The surface this nanobody covers on its target, a DUF1579 domain-containing protein from unclassified Planctomycetota, is a set of strands rich in methionine and aromatic residues, bordered by loops. All structures and binding effects here are predictions rather than measurements, and may be mistaken.

Target sequence: MDSHMPAPGPLHQRLGALTGHWAGPEHMQPSPWSPEPQTRRGAIRGRMLDGFFVITEYEQTDDSGAVTFRGHGVYSVDPETDECLMYWFDSMGGKGGTARGGFDGNRLVFENSSPMGKHRYAYTFEDGLTVFEMAMAPEGGEWTTLMRGEYAAVD

Starting nanobody: QVQLQESGGGLVQAGGSLRLSCAVSGSSISDLAVGWYRQAPGKQREFVASIVTARLIIYRDSVKGRFTISRDNAKNTVYLQMNSLKPEDTAVYYCNAGPLLVELLNEDARYWGQGTQVTVSS

Computed backbone of the complex, before any changes:
């Protein structure tokens, strides 16, 4: 009867891996009609809100330094299921999107789906390096990596 | 700003063919996932085909083998070749596009064309 307020747990603490300032190159998949890979740079700034949520600001720039895309992420834990949650909003507008997932070792994996198939967003946390991969698998098909980012701590 | 303009719709007899075009301006189609959706009267919009990357081209099962999506980077245009058309293919066909990073996680943020009518008579 002593506490009626929820408290952050170990999974909330693990999401802290998304906090800080990270920046580095991003590589998009080339195509046969555009064989040169598209290279951009990404910067991610994450902060913790009261131990429950990681709030991120993402900025992508091209070779000239022009901003090509901005995003806003909110990450947390579903208290009913212990799944990790990702809410995403960006400079393209719309309603944003959501994905659900969890940790597998040092890898945080979110998934959702669309009529085109399953989608995966995976963060791998290593000392001083965060790797992000976005992939897709058509129904009954194989996973294809669409984008990979490699971010180093900036501060 | 990205803009999409469809063309090539019309009336065709069952068994016939049409080629739809989606001209894209404001961005290179090599930077975008581009696809086709359709909506028949009284039905929800449904996925038809998409070029996500050169190695990832996806078709709705009911059109696989009859429809072919392709692109011409020099003209910044995506095509939908529709063969062996059936009355059930009658719909307004829309192209859409979005950056790969955004499209999977923020589906409502895609660019949409105005649509082109395809009518297949029996």

Numbering is sequential along each chain, not an antibody scheme. Initially, the binder's CDR2 loop lies against target Met116, Met136 and Pro138, while CDR3 reaches target Phe69, Trp88, Asp90 and Tyr121. Every mutation is in the binder, and each mutant is compared with the parent sequence, the best design so far.

Following Ile58→Lys/Leu105→Gly, the binder is predicted to bind far less tightly. In the parent, Ile58 touches target Met116, Met136 and Pro138, and Leu105 touches target Met86, Trp88 and Tyr121. No reliable pose emerges, but adding charge at one greasy patch and emptying another could both hurt.

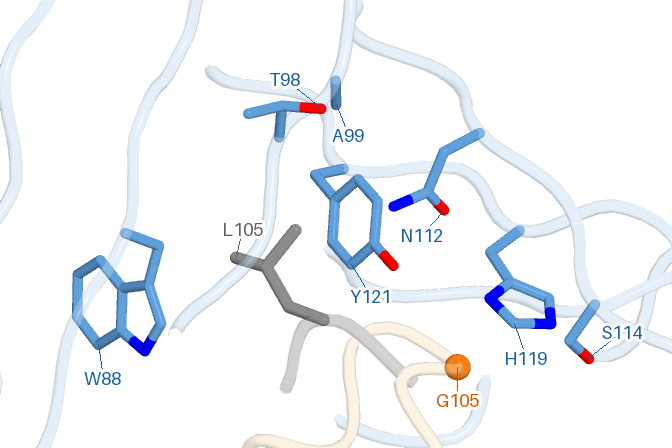
Leu105→Gly overlaid on the parent's pose near target Trp88 and Tyr121, with the old side chain gray, the new residue orange and target residues blue. In every panel, a dashed line is a polar contact in that particular model; the text goes by what most predictions agree on, which may be fewer bonds.

Predicted affinity after Ile58→Ser/Asp108→Pro/Arg110→Lys stands far below the parent's. The mutant cannot be placed confidently. Serine may be too small and polar for the target's Met116 patch, and proline cannot keep Asp108's salt bridge to target Lys95.

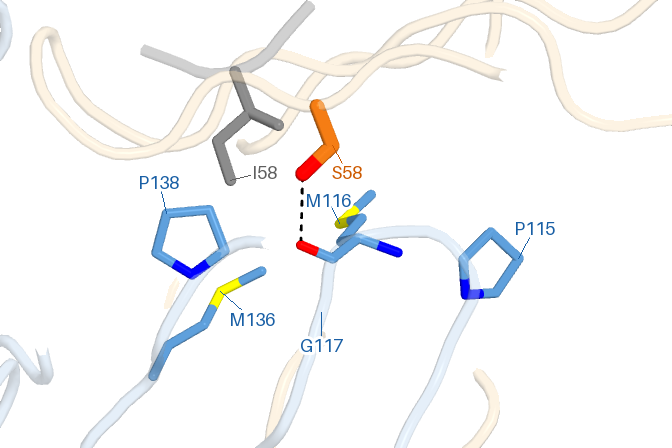
Ile58→Ser beside target Met116, Met136 and Pro138.

For Ile58→Leu/Asp108→Asn, we'd expect stronger binding, and both mutations carry forward. Leucine keeps isoleucine's hydrophobic partners, while asparagine rests against target Lys95 without the salt bridge, which appears dispensable. The binder's CDR1 also gains backbone hydrogen bonds to target Ser31 and Trp33.

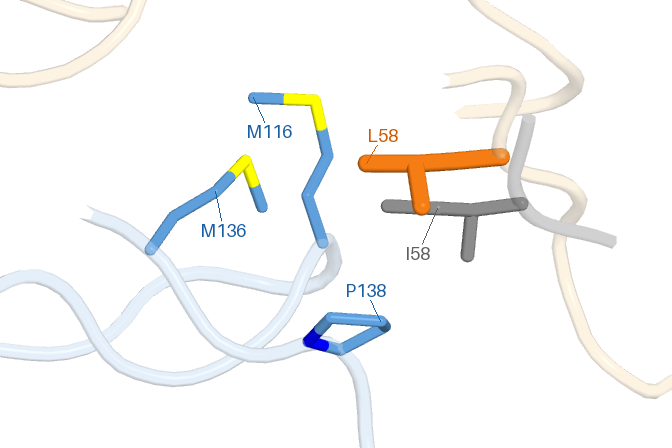
Ile58→Leu beside target Met116, Met136 and Pro138.

The Leu101→Met/Leu105→Ile mutant is predicted to associate far less readily than its parent. The original leucines meet hydrophobic patches around target Phe69 and Trp88, respectively. Both replacements are conservative, and without a trustworthy pose the contacts cannot explain the drop.

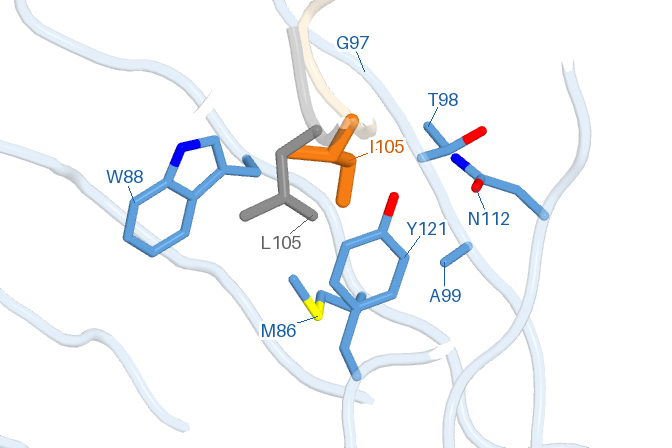
Leu105→Ile among target Met86, Trp88 and Tyr121.

The computed effect of Ser50→Val/Arg110→Glu on affinity is strongly detrimental. Both original residues only graze target Met116, with Arg110 also brushing target Met92, and the mutant has no dependable pose. Such light contacts explain little; the binder's own conformation may be affected.

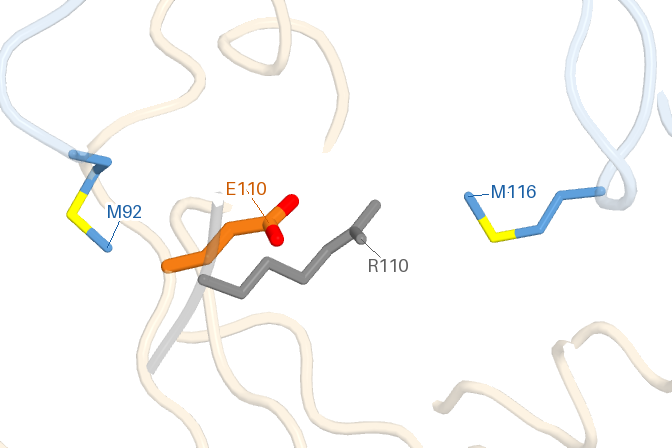
Arg110→Glu overlaid on the parent's pose near target Met92 and Met116.

Following Ile51→Met/Leu105→Tyr, the binder is expected to hold less tightly. Position 51 still touches target Pro32, but tyrosine loses target Met86 and Trp88 and only skims target Asn112 and Tyr121. Neighboring binder Leu104 loses contacts too, suggesting that the ring fits poorly.

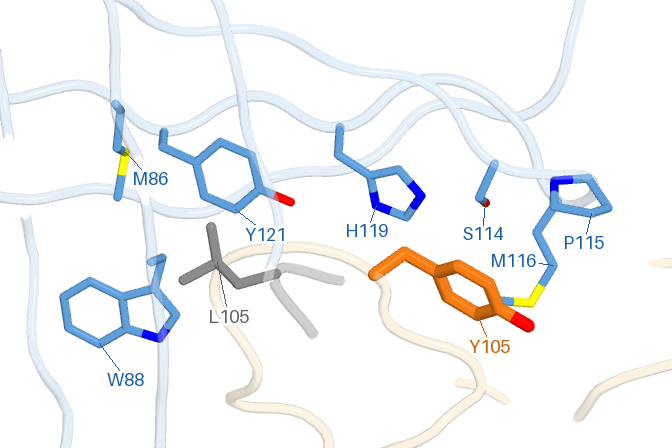
Leu105→Tyr with target Met86, Trp88, His119 and Tyr121.

Modelled affinity after Ile51→Val/Thr53→Val falls far below the parent's. Binder Ile51 and Thr53 ordinarily meet target Pro32 and Gln29, respectively. Shortening one or removing the other's hydroxyl may unsettle CDR2, though there is no credible pose to check.

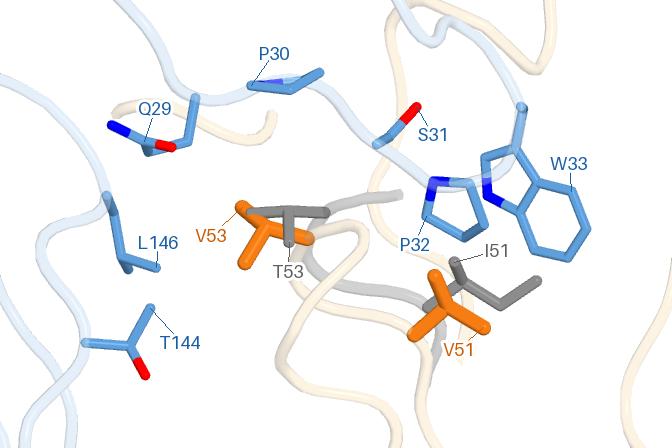
Ile51→Val/Thr53→Val near target Gln29, Pro32 and Trp33.

For Pro99→Ser/Val102→Ser/Leu105→Ile, we'd expect stronger binding, and this becomes the parent sequence. Ile105 keeps leucine's partners, adds target Gly97 and Thr98, and makes a backbone hydrogen bond to target Tyr121. Binder Ser99 picks up target Phe69 as position 102 releases it. Ile105 fared badly alongside Met101 earlier, so its value seems to depend on its neighbors.

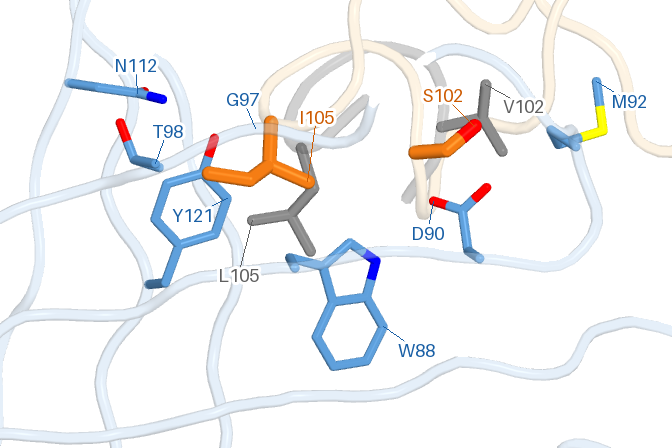
Val102→Ser/Leu105→Ile with target Trp88, Asp90, Gly97 and Tyr121.

The Ile51→Val/Ser99→Asp mutant is predicted to associate far less readily. Both positions keep their partners, and valine adds target Trp33, although binder Leu56 loses target Thr144. These changes hardly explain the drop, but burying aspartate's charge against target Phe69 and Met92 could be costly.

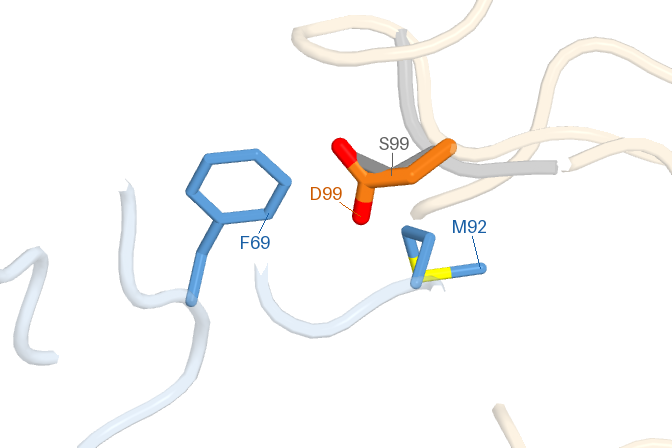
Ser99→Asp beside target Phe69 and Met92.

The expected effect of Val52→Met/Leu56→Gln on affinity is severely detrimental. In the parent, Val52 contacts target Leu146, and Leu56 contacts target Met136 and Thr144. The mutant's placement is uncertain; extra length or polarity may suit this largely nonpolar patch poorly.

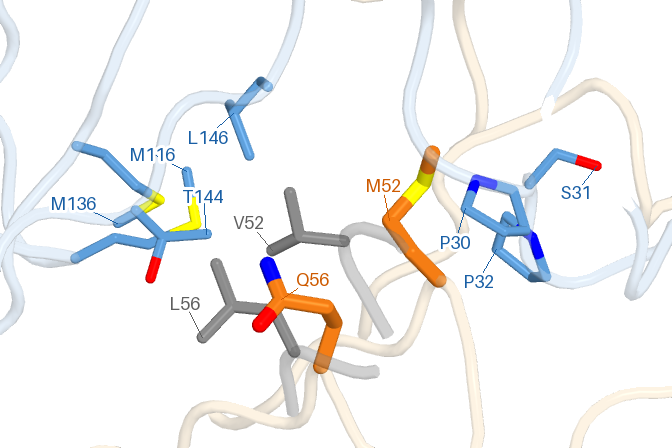
Val52→Met/Leu56→Gln overlaid on the parent's pose near target Met136, Thr144 and Leu146.

Following Leu101→Met/Leu104→Ala, the binder is predicted to bind more tightly, and both mutations are kept. Methionine retains target Met28, Phe69 and Met147 and adds target Tyr58. Alanine gives up everything but packing against target His119, while binder Ile105 gains a backbone-to-backbone hydrogen bond with target Gly97. Met101 and Ile105, previously unfavorable together, may be better accommodated now that the loop around them has changed.

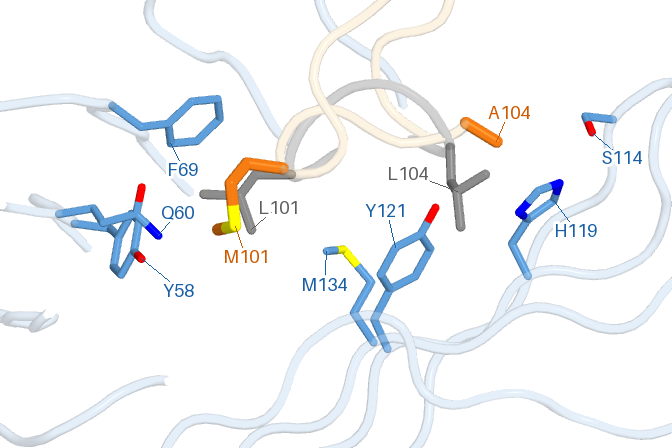
Leu101→Met/Leu104→Ala with target Tyr58, Phe69 and His119.

Computed affinity after Glu103→Ile/Asn106→Ser stands below the parent's. Binder Glu103 hydrogen-bonds to target His119 and Tyr121, and Asn106 to target Asp90 and the backbone of target Gly93 and Gly96. Neither replacement holds a lasting contact, probably because isoleucine lacks polar groups and serine lacks reach.

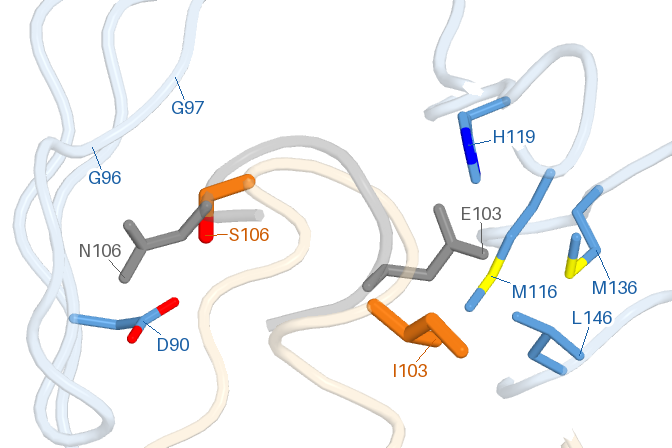
Glu103→Ile/Asn106→Ser with target Asp90, Gly96 and His119.

For Asp31→Asn/Ala104→Leu/Asn106→Gln, we'd expect much weaker binding. Neutralizing binder Asp31 removes its salt bridge to target Arg40, whereas Gln106 keeps asparagine's hydrogen bonds. Leu104 regains target Met136 and Leu146, but binder Ile105 loses target Met86 and its bond with target Gly97, hinting that bulk at 104 compromises its neighbor.

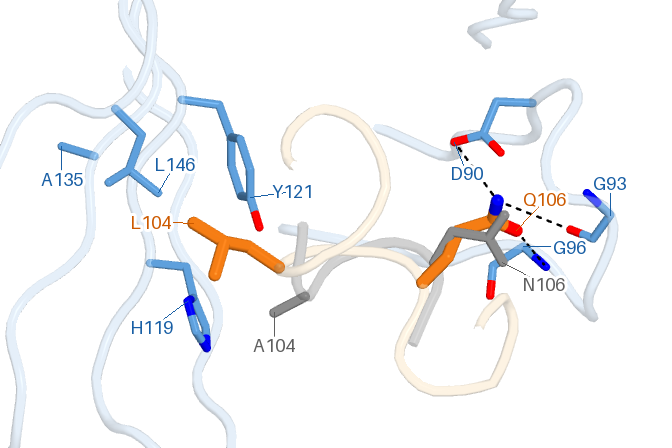
Ala104→Leu/Asn106→Gln with target Asp90, Gly96, His119 and Tyr121.

The Asn106→Gln/Ala109→Phe mutant is modelled as associating far less readily, with no convincing pose. In the parent, Asn106 bonds to target Asp90 and Ala109 nestles against target Met92. Larger side chains may crowd this stretch of the target.

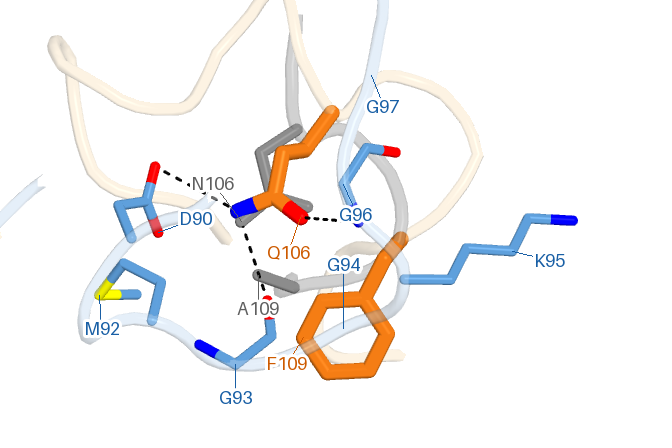
Asn106→Gln/Ala109→Phe near target Asp90, Met92 and Gly96.

The predicted effect of Met101→Val/Ile105→Gln on affinity is detrimental. The shorter valine loses target Met28 and Tyr58. Glutamine leaves the target's Met86 and Trp88 patch to hydrogen-bond with target His119, plausibly because its amide prefers polar company. Binder Asn106 also loses target Asp90.

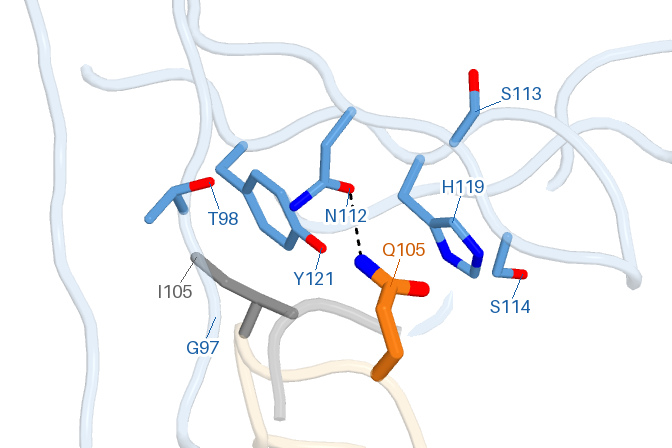
Ile105→Gln with target Gly97, Asn112 and His119.

Following Val52→Tyr/Ala109→Pro, the binder is expected to bind less tightly. Tyrosine keeps target Met136 and adds a backbone hydrogen bond to target Gln29, but proline loses target Met92. The pose shifts, and CDR1 gives up backbone bonds to target Ser31 and Trp33, losses the new contacts apparently do not repay.

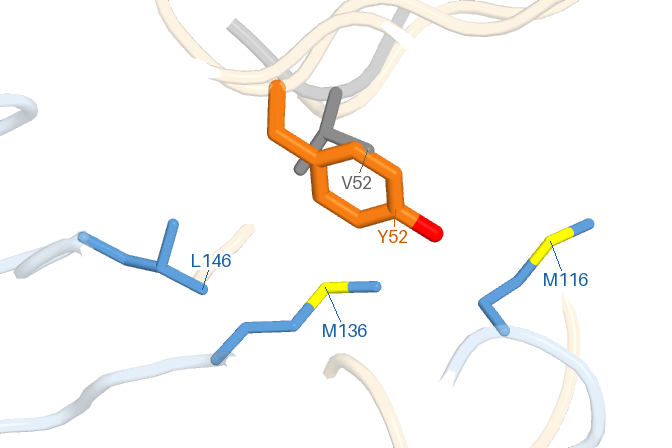
Val52→Tyr beside target Met116, Met136 and Leu146.

Predicted affinity after Ser30→Tyr/Ala33→Pro/Ser102→Gly stands far below the parent's. Position 30 loses its backbone hydrogen bond to target Ser31, and glycine lacks the hydroxyl that bonded to target Asp90. Proline, like alanine, scarcely reaches target Pro32, but may distort CDR1, where binder Leu32 loses its bond to target Trp33.

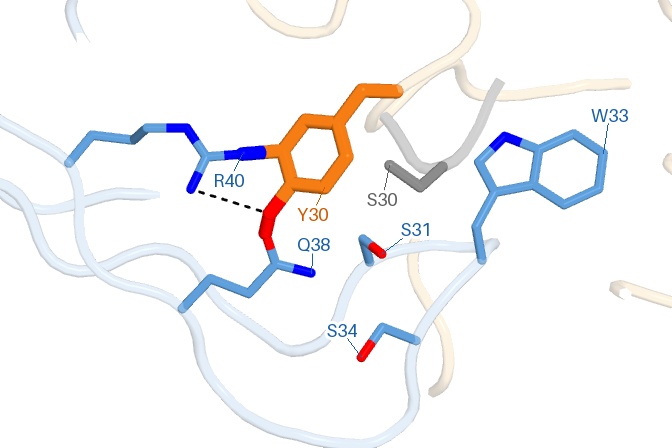
Ser30→Tyr near target Ser31, Trp33 and Arg40.

The best design overall is Ile58→Leu/Pro99→Ser/Leu101→Met/Val102→Ser/Leu104→Ala/Leu105→Ile/Asp108→Asn. It has a confidently modelled interface and is predicted to bind far better than the starting nanobody.

Final sequence: QVQLQESGGGLVQAGGSLRLSCAVSGSSISDLAVGWYRQAPGKQREFVASIVTARLILYRDSVKGRFTISRDNAKNTVYLQMNSLKPEDTAVYYCNAGSLMSEAINENARYWGQGTQVTVSS

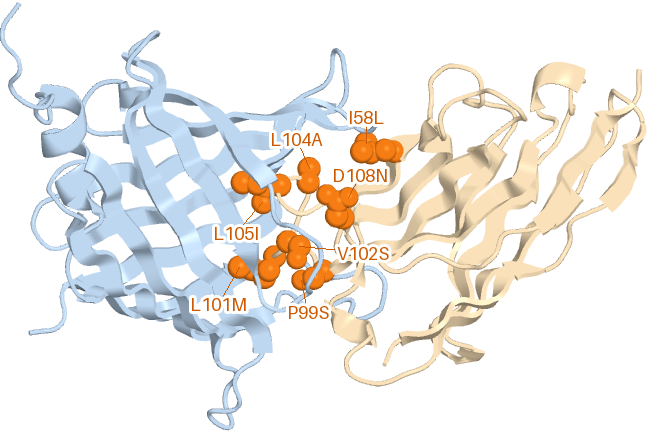
The whole final complex, with the target pale blue, the binder pale orange and side chains that differ from the start as orange spheres.

Against this target, the predictions favor a binder with medium-sized hydrophobic anchors: Ile105 on target Met86, Trp88 and Tyr121; Met101 on target Met28, Tyr58 and Phe69; and Val52, Leu56 and Leu58 around target Met136. They also favor well-placed polar groups, with Glu103 bonding to target His119 and Tyr121, Ser102 and Asn106 to target Asp90, and Asp31 pairing with target Arg40. Small residues suit binder positions 99, 104 and 109, and position 108 needs no charge.

The predictions discourage charged or polar side chains at the anchors, glycine or tyrosine at 105, added bulk at 52, 106 or 109, and changes that loosen CDR1's backbone bonds to target Ser31 and Trp33. Because every mutant combines mutations, these preferences are inferences, and CDR3 substitutions in particular are best judged together with their neighbors.